# Minibinder mutations against a Bacillales HIRAN domain-containing protein

The target is a HIRAN domain-containing protein from Bacillales.

Target sequence: MYSNGDRISEDNHFNDHIQHQVPVRIYLEKNHRDIGYVERVTHSFIKVNSTYYNRGLYTFVSRPGY

Starting binder: MARELLAALKRLRADAEAGRATPDQVFAAIERLKGLLRAAGSPQAQQDLRFLEKHEEMFRKDLRDGSDEDKAESILGTIEFMIKATERLIAEQ

Modelled complex:
């Protein structure tokens, strides 16, 4: 279970968000860039809203109940 | 100019989804967008220019060090950022 605002960065955490349909909010240097459901987790990227976000550049925050 | 770039980026995205995009095409688009962002000079354009430079840096790293999957995903992610930045630029005009 994830709390609102938890930063997620691990494969199993992203996979949990896929499985449970919990949205994530996406930031680049504290700037809000997107919010949506995780579609795919790869080695270097997280796909959300048809967009691949580089895991080393963007920050992902759990938003349960959104 | 920005609308023409947006159309070209959407075509490049389609090519990338089909596995037909090259890194050189992505670099050419990056340079075109840098030019437009510099010319606009607005606070949003300055921020997008800085972020575009970070995307370019990560793209070069992915091309150097990444698997074939990493490279394909980096091409798509870089194009999608550029589409969004170009749309923001158009909305300012």

Nothing here was measured in the laboratory: all structures and effects on binding are computed predictions.

## Contacts with target E29, R33 and the S44 loop

Round 1 mutates R to G at position 50 and D to N at position 70, and is strongly disfavored by the calculation. In the starting template, binder R50 on helix 3 forms a salt bridge with target E29, and binder D70 on helix 4 hydrogen-bonds to target S44. Both mutations remove a charge, and glycine may also loosen the helix. The variant cannot be placed reliably.

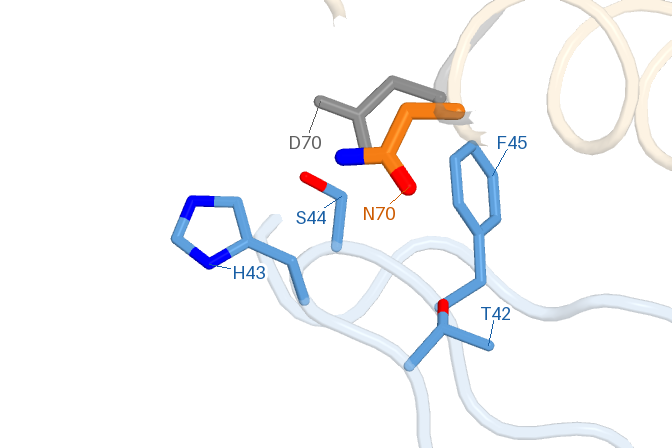
D to N at position 70, laid onto the template's pose near target T42, H43, S44 and F45, with the old side chain gray, the new one orange and target residues blue. Each close-up shows one of several predicted models, with close polar atoms joined by dashes; the description keeps to bonds found in a majority of the models.

Round 2 combines D to Y at position 48, D to F at position 62 and D to N at position 70, and is predicted to impair binding. Binder F62 settles against target S44 and F45, where aspartate had little contact. However, Y48 loses the salt bridge to target R33 and N70 loses the S44 hydrogen bond, which may outweigh that gain.

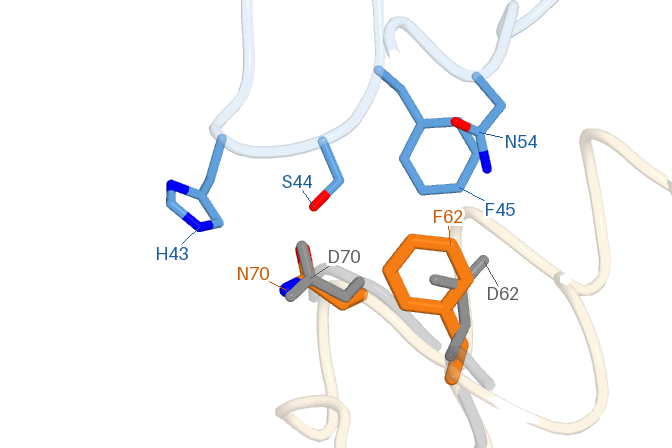
D to F at position 62 and D to N at position 70, near target H43, S44, F45 and N54.

In round 3, D to F at position 62, S to G at position 74 and L to K at position 76 come out ahead in the prediction and form the new template. Binder F62 covers target S44, F45 and N54, while G74 largely withdraws from F45 and K76 keeps the contact with target Y52. Binder Q47 and K54 lose their polar links to target N31 and E29. Aromatic packing is a plausible source of the gain, though no mutation is isolated.

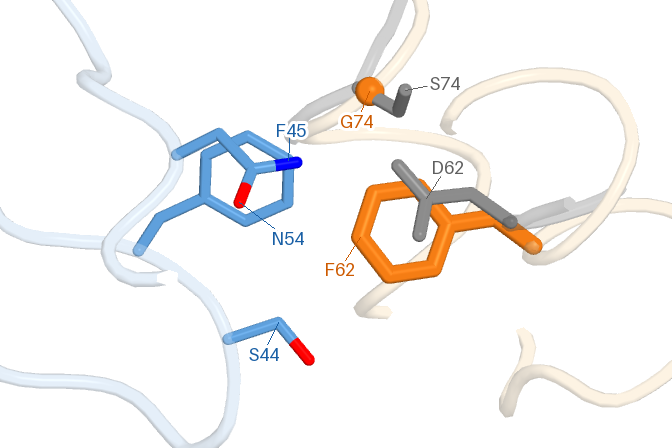
D to F at position 62 and S to G at position 74, near target S44, F45 and N54.

## The target's L28 and L57 patches and binder helix 4

Round 4 introduces F to Y at position 51, F to Y at position 62 and D to P at position 70. It is expected to reduce affinity sharply, and yields no dependable pose. Binder F51 rests against target L28, E29 and R33, where an added hydroxyl might not fit. Proline removes the S44 hydrogen-bonding group and may distort helix 4.

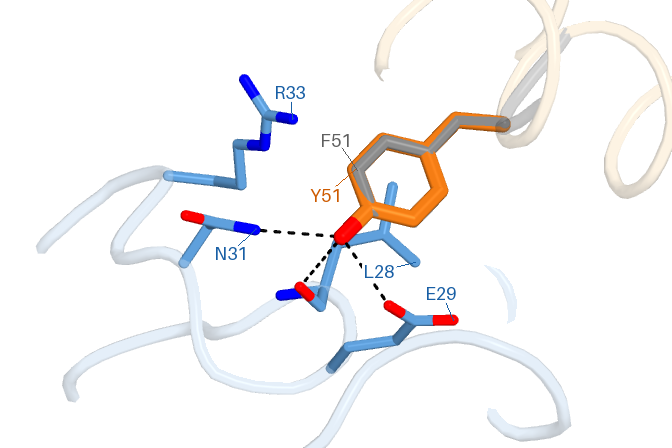
F to Y at position 51, near target L28, E29, N31 and R33.

With F to Y at position 51, E to R at position 69 and D to A at position 70, round 5 is predicted to bind far more weakly. Its placement is uncertain. Arginine could bring positive charge near target R40, and alanine cannot bond to S44. Since both Y51 variants also lose D70, tyrosine's own effect is unknown.

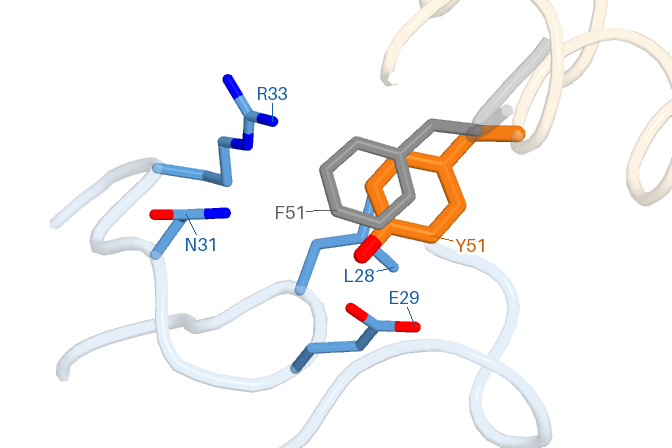
F to Y at position 51, beside target L28, E29, N31 and R33.

The calculation heavily disfavors round 6, which makes K to A at position 54, M to K at position 58 and E to K at position 80. Binder K54 only grazes the target, but M58 lies against target L57 and E80 against target T51. A charge beside leucine may be costly, although no reliable structure is available to show it.

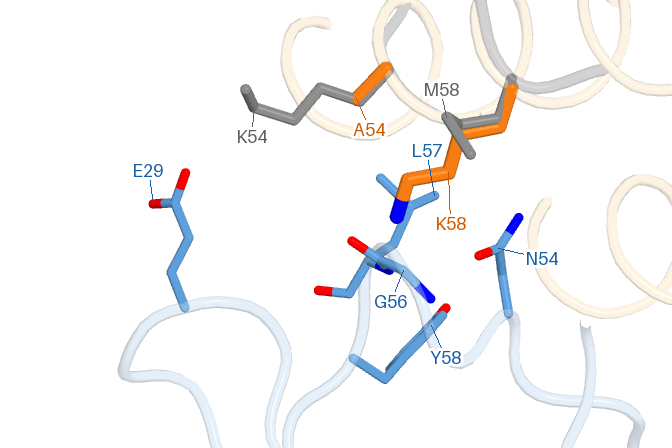
M to K at position 58 and K to A at position 54, laid onto the template's pose near target E29, N54, L57 and Y58.

Round 7, D to L at position 48 and E to A at position 80, falls far behind in the prediction, with no settled pose. Leucine cannot form the salt bridge to target R33, and alanine offers less reach toward target T51.

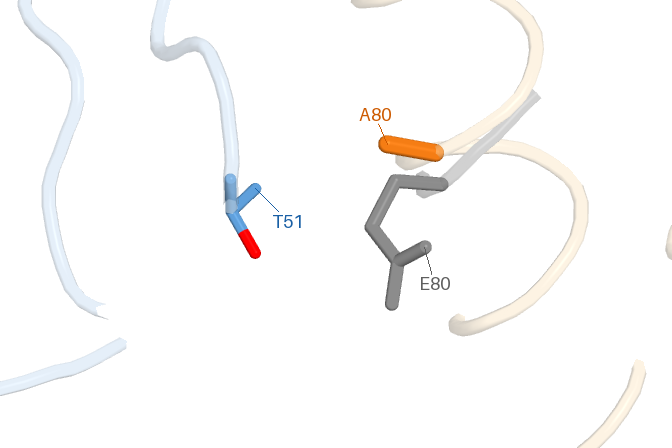
E to A at position 80, near target T51.

D to R at position 70 and G to F at position 74, in round 8, are predicted to impair binding severely. The binding mode is unresolved. Arginine replaces the small acidic partner of target S44, and phenylalanine may crowd target F45.

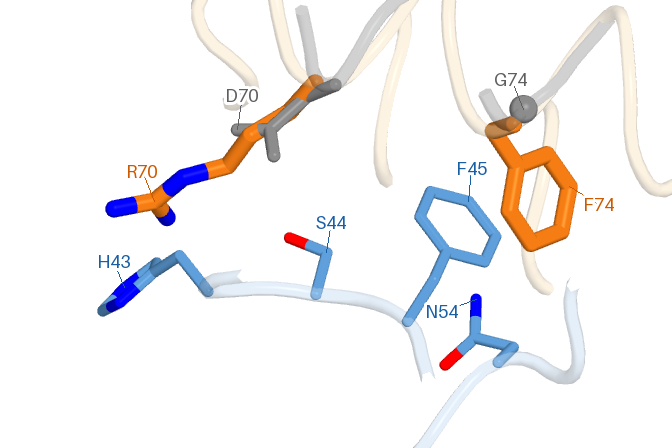
D to R at position 70 and G to F at position 74, near target H43, S44, F45 and N54.

## Around target R40, S44 and L57

Round 9 makes E to L at position 69, E to R at position 73 and E to Y at position 80, and is expected to reduce affinity. Binder Y80 reaches target Y53 as well as T51, but L69 makes no lasting contact. Binder R73 gives up glutamate's hydrogen bond to target T42 and sits near target R40, suggesting repulsion. The bond from binder D70 to S44 also disappears.

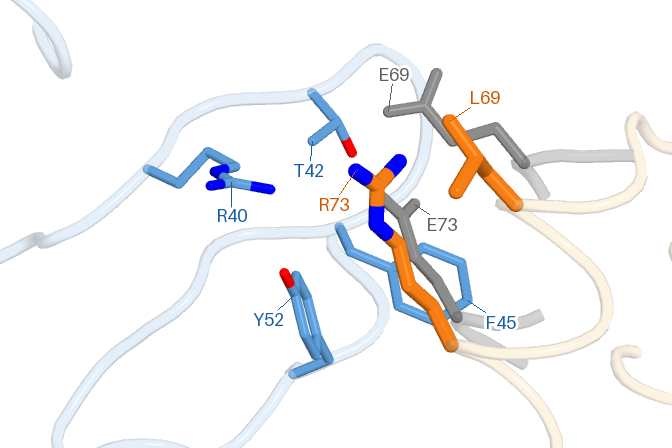
E to R at position 73 and E to L at position 69, near target R40, T42, F45 and Y52.

In round 10, H to M at position 55 and D to F at position 70 are strongly disfavored by the calculation, leaving no trustworthy pose. Binder H55 contacts target L57 and Y58 and hydrogen-bonds to the latter. Methionine would hardly reproduce that bond, and phenylalanine cannot replace the one to S44.

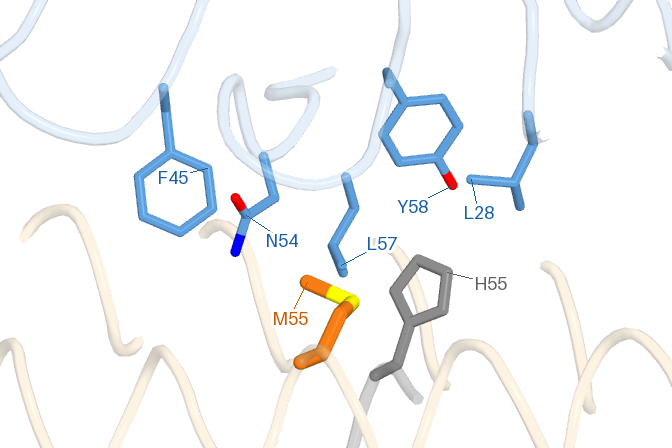
H to M at position 55, near target L28, F45, N54, L57 and Y58.

Round 11 makes only D to F at position 70 and is predicted to bind much more weakly. This mutation alone leaves the pose uncertain, so round 10 says little about methionine. With the earlier substitutions, it suggests that the target's S44 loop prefers a small, charged hydrogen-bond acceptor.

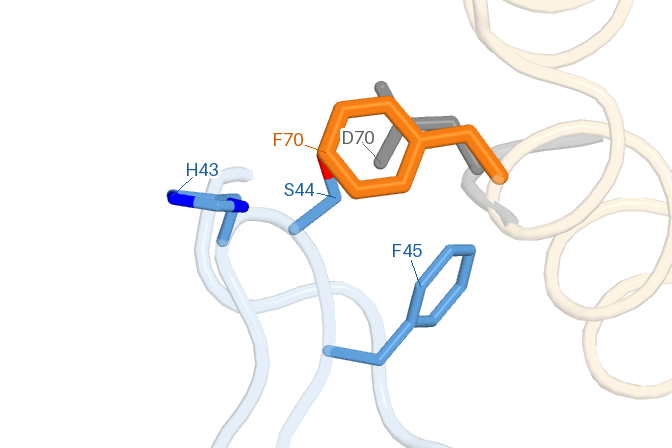
D to F at position 70, near target H43, S44 and F45.

F to P at position 51 with E to R at position 73 puts round 12 behind in the prediction. Binder P51 keeps contact with target L28 and E29 but loses R33, and may strain helix 3. Binder R73 again trades the T42 hydrogen bond for a like charge near target R40.

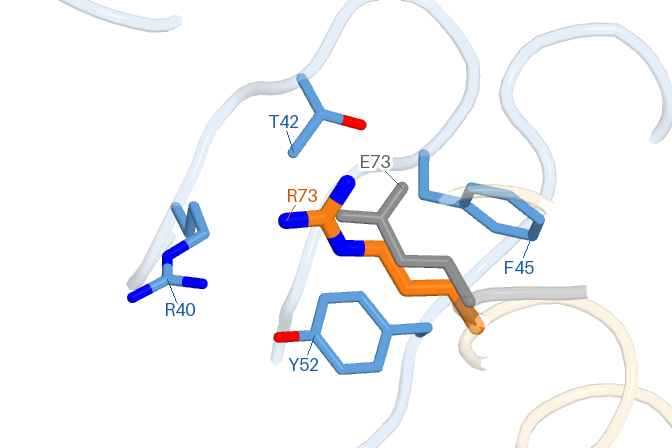
E to R at position 73, near target R40, T42, F45 and Y52.

Round 13 combines D to L at position 48, R to L at position 50 and M to I at position 58, and is expected to reduce affinity greatly. No clear pose emerges. The leucines remove the binder's charged partners for target R33 and E29, so isoleucine's fit against target L57 cannot be judged separately.

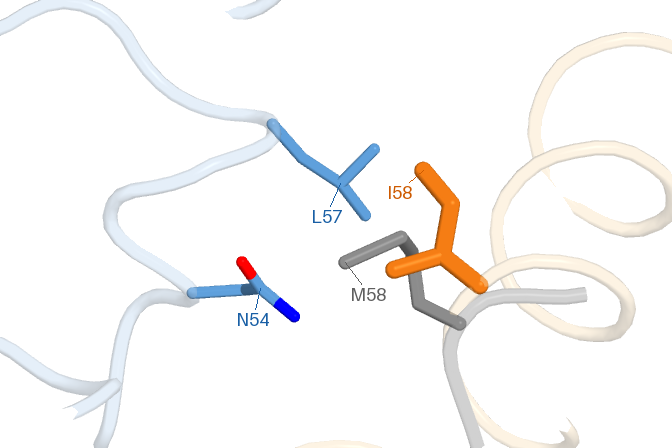
M to I at position 58, laid onto the template's pose near target N54 and L57.

## Polar groups near target T51, N54 and R33

E to Q at position 80, in round 14, is predicted to improve binding and joins the template. Glutamine lies against target T51 just as glutamate does, so the contacts do not explain the gain. A neutral side chain of the same length may be easier to shield from water.

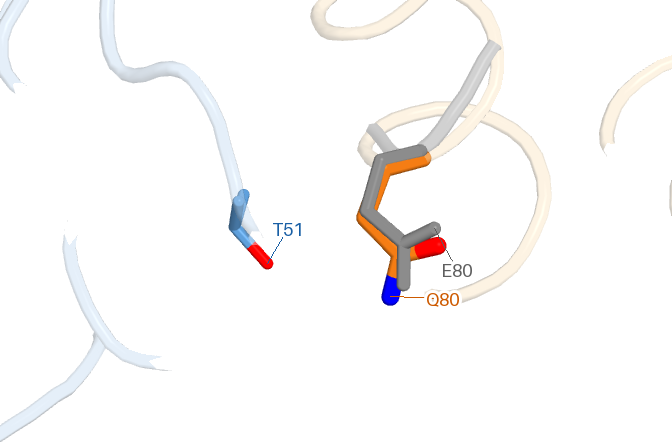
E to Q at position 80, near target T51.

Round 15, F to Y at position 62, leaves predicted binding essentially unchanged, and the template keeps phenylalanine. Tyrosine preserves the packing and adds a hydrogen bond to target N54, while binder F51 loses contact with target R33. The ring appears to matter more than the hydroxyl.

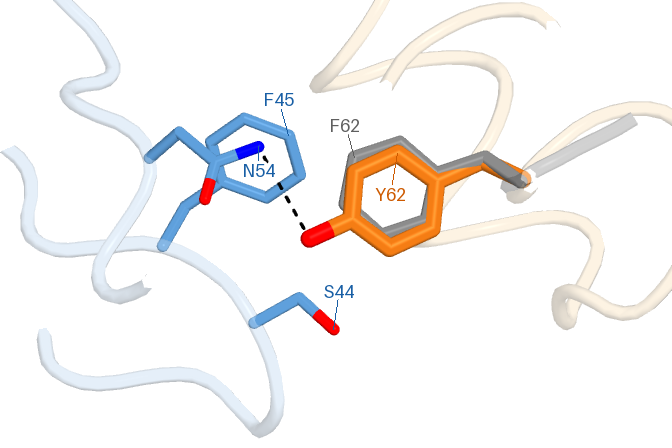
F to Y at position 62, near target S44, F45 and N54.

Round 16 pairs F to Q at position 51 with E to N at position 73. It is expected to enhance affinity and becomes the template. Binder Q51 still contacts target L28 and now hydrogen-bonds to E29, N31 and R33, a polar surface suited to an amide that both donates and accepts.

Binder N73 stays against target F45 and Y52 but gives up glutamate's links to R40 and T42. Binder Q47 regains its bond to target N31, and binder H55 and F81 reach target L28. The new network may drive the gain, but the mutations are not separated.

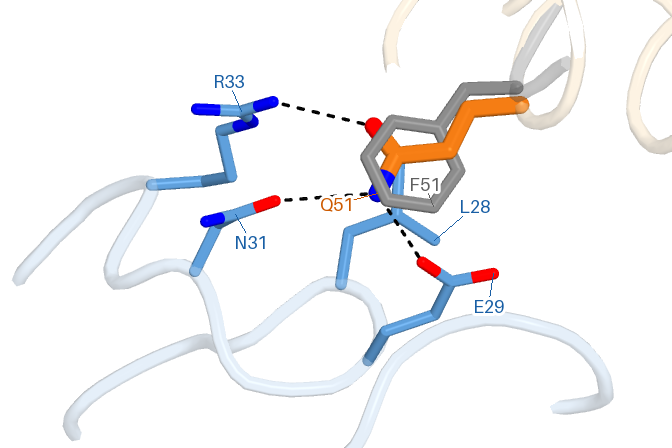
F to Q at position 51, near target L28, E29, N31 and R33.

Round 17 makes A to G at position 29, D to E at position 48 and L to V at position 52, and is disfavored by the calculation. Binder E48 loses the salt bridge to target R33 despite keeping its charge. Binder Q47 loses its bond to N31, and Q51 its bonds to N31 and R33. Glutamate may be too long, though binder positions 29 and 52, which make no lasting target contact, could act through the fold.

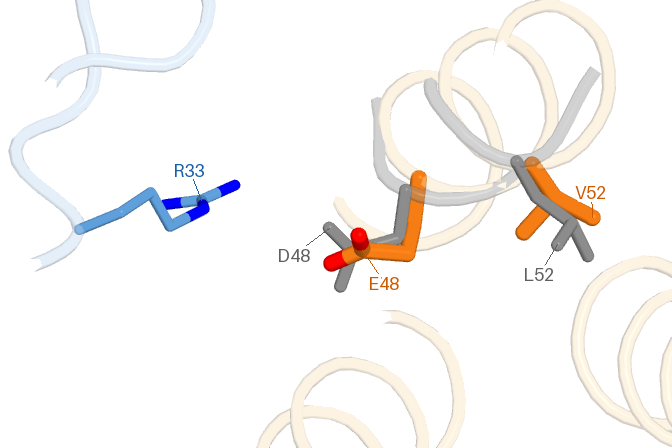
D to E at position 48 and L to V at position 52, with target R33.

## What the predictions favor

The best design is the round 16 template, which also carries the mutations of rounds 3 and 14. It has a confidently modelled interface and is predicted to bind far more tightly than the start.

Final binder: MARELLAALKRLRADAEAGRATPDQVFAAIERLKGLLRAAGSPQAQQDLRQLEKHEEMFRKFLRDGSDEDKANGIKGTIQFMIKATERLIAEQ

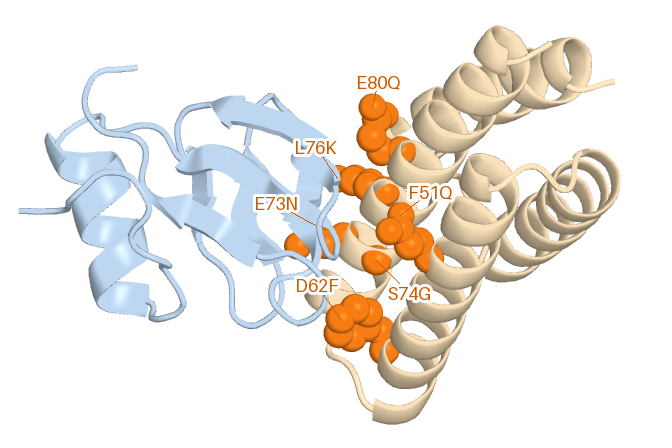
The final complex, with the target pale blue, the binder pale orange and side chains that differ from the start as orange spheres.

On binder helix 3, the predictions favor a polar network facing target E29, N31 and R33: amides at positions 47 and 51, aspartate at 48 and arginine at 50. Beside it, binder H55 and M58 cover target L57, with H55 also bonding to Y58, and an aromatic ring at 62 covers target F45.

On helix 4, they favor aspartate at 70 for target S44 and neutral glutamine at 80 against T51. The best design also pairs binder E69 with target R40, and sets N73 against F45 and Y52, K76 against Y52 and F81 against L28.

The calculations argue against replacing binder D70 or D48, removing the charge at 50, putting arginine at 73 near target R40, and placing proline or bulky groups at 70. Apart from phenylalanine at 70, these cautions rest on combined mutations.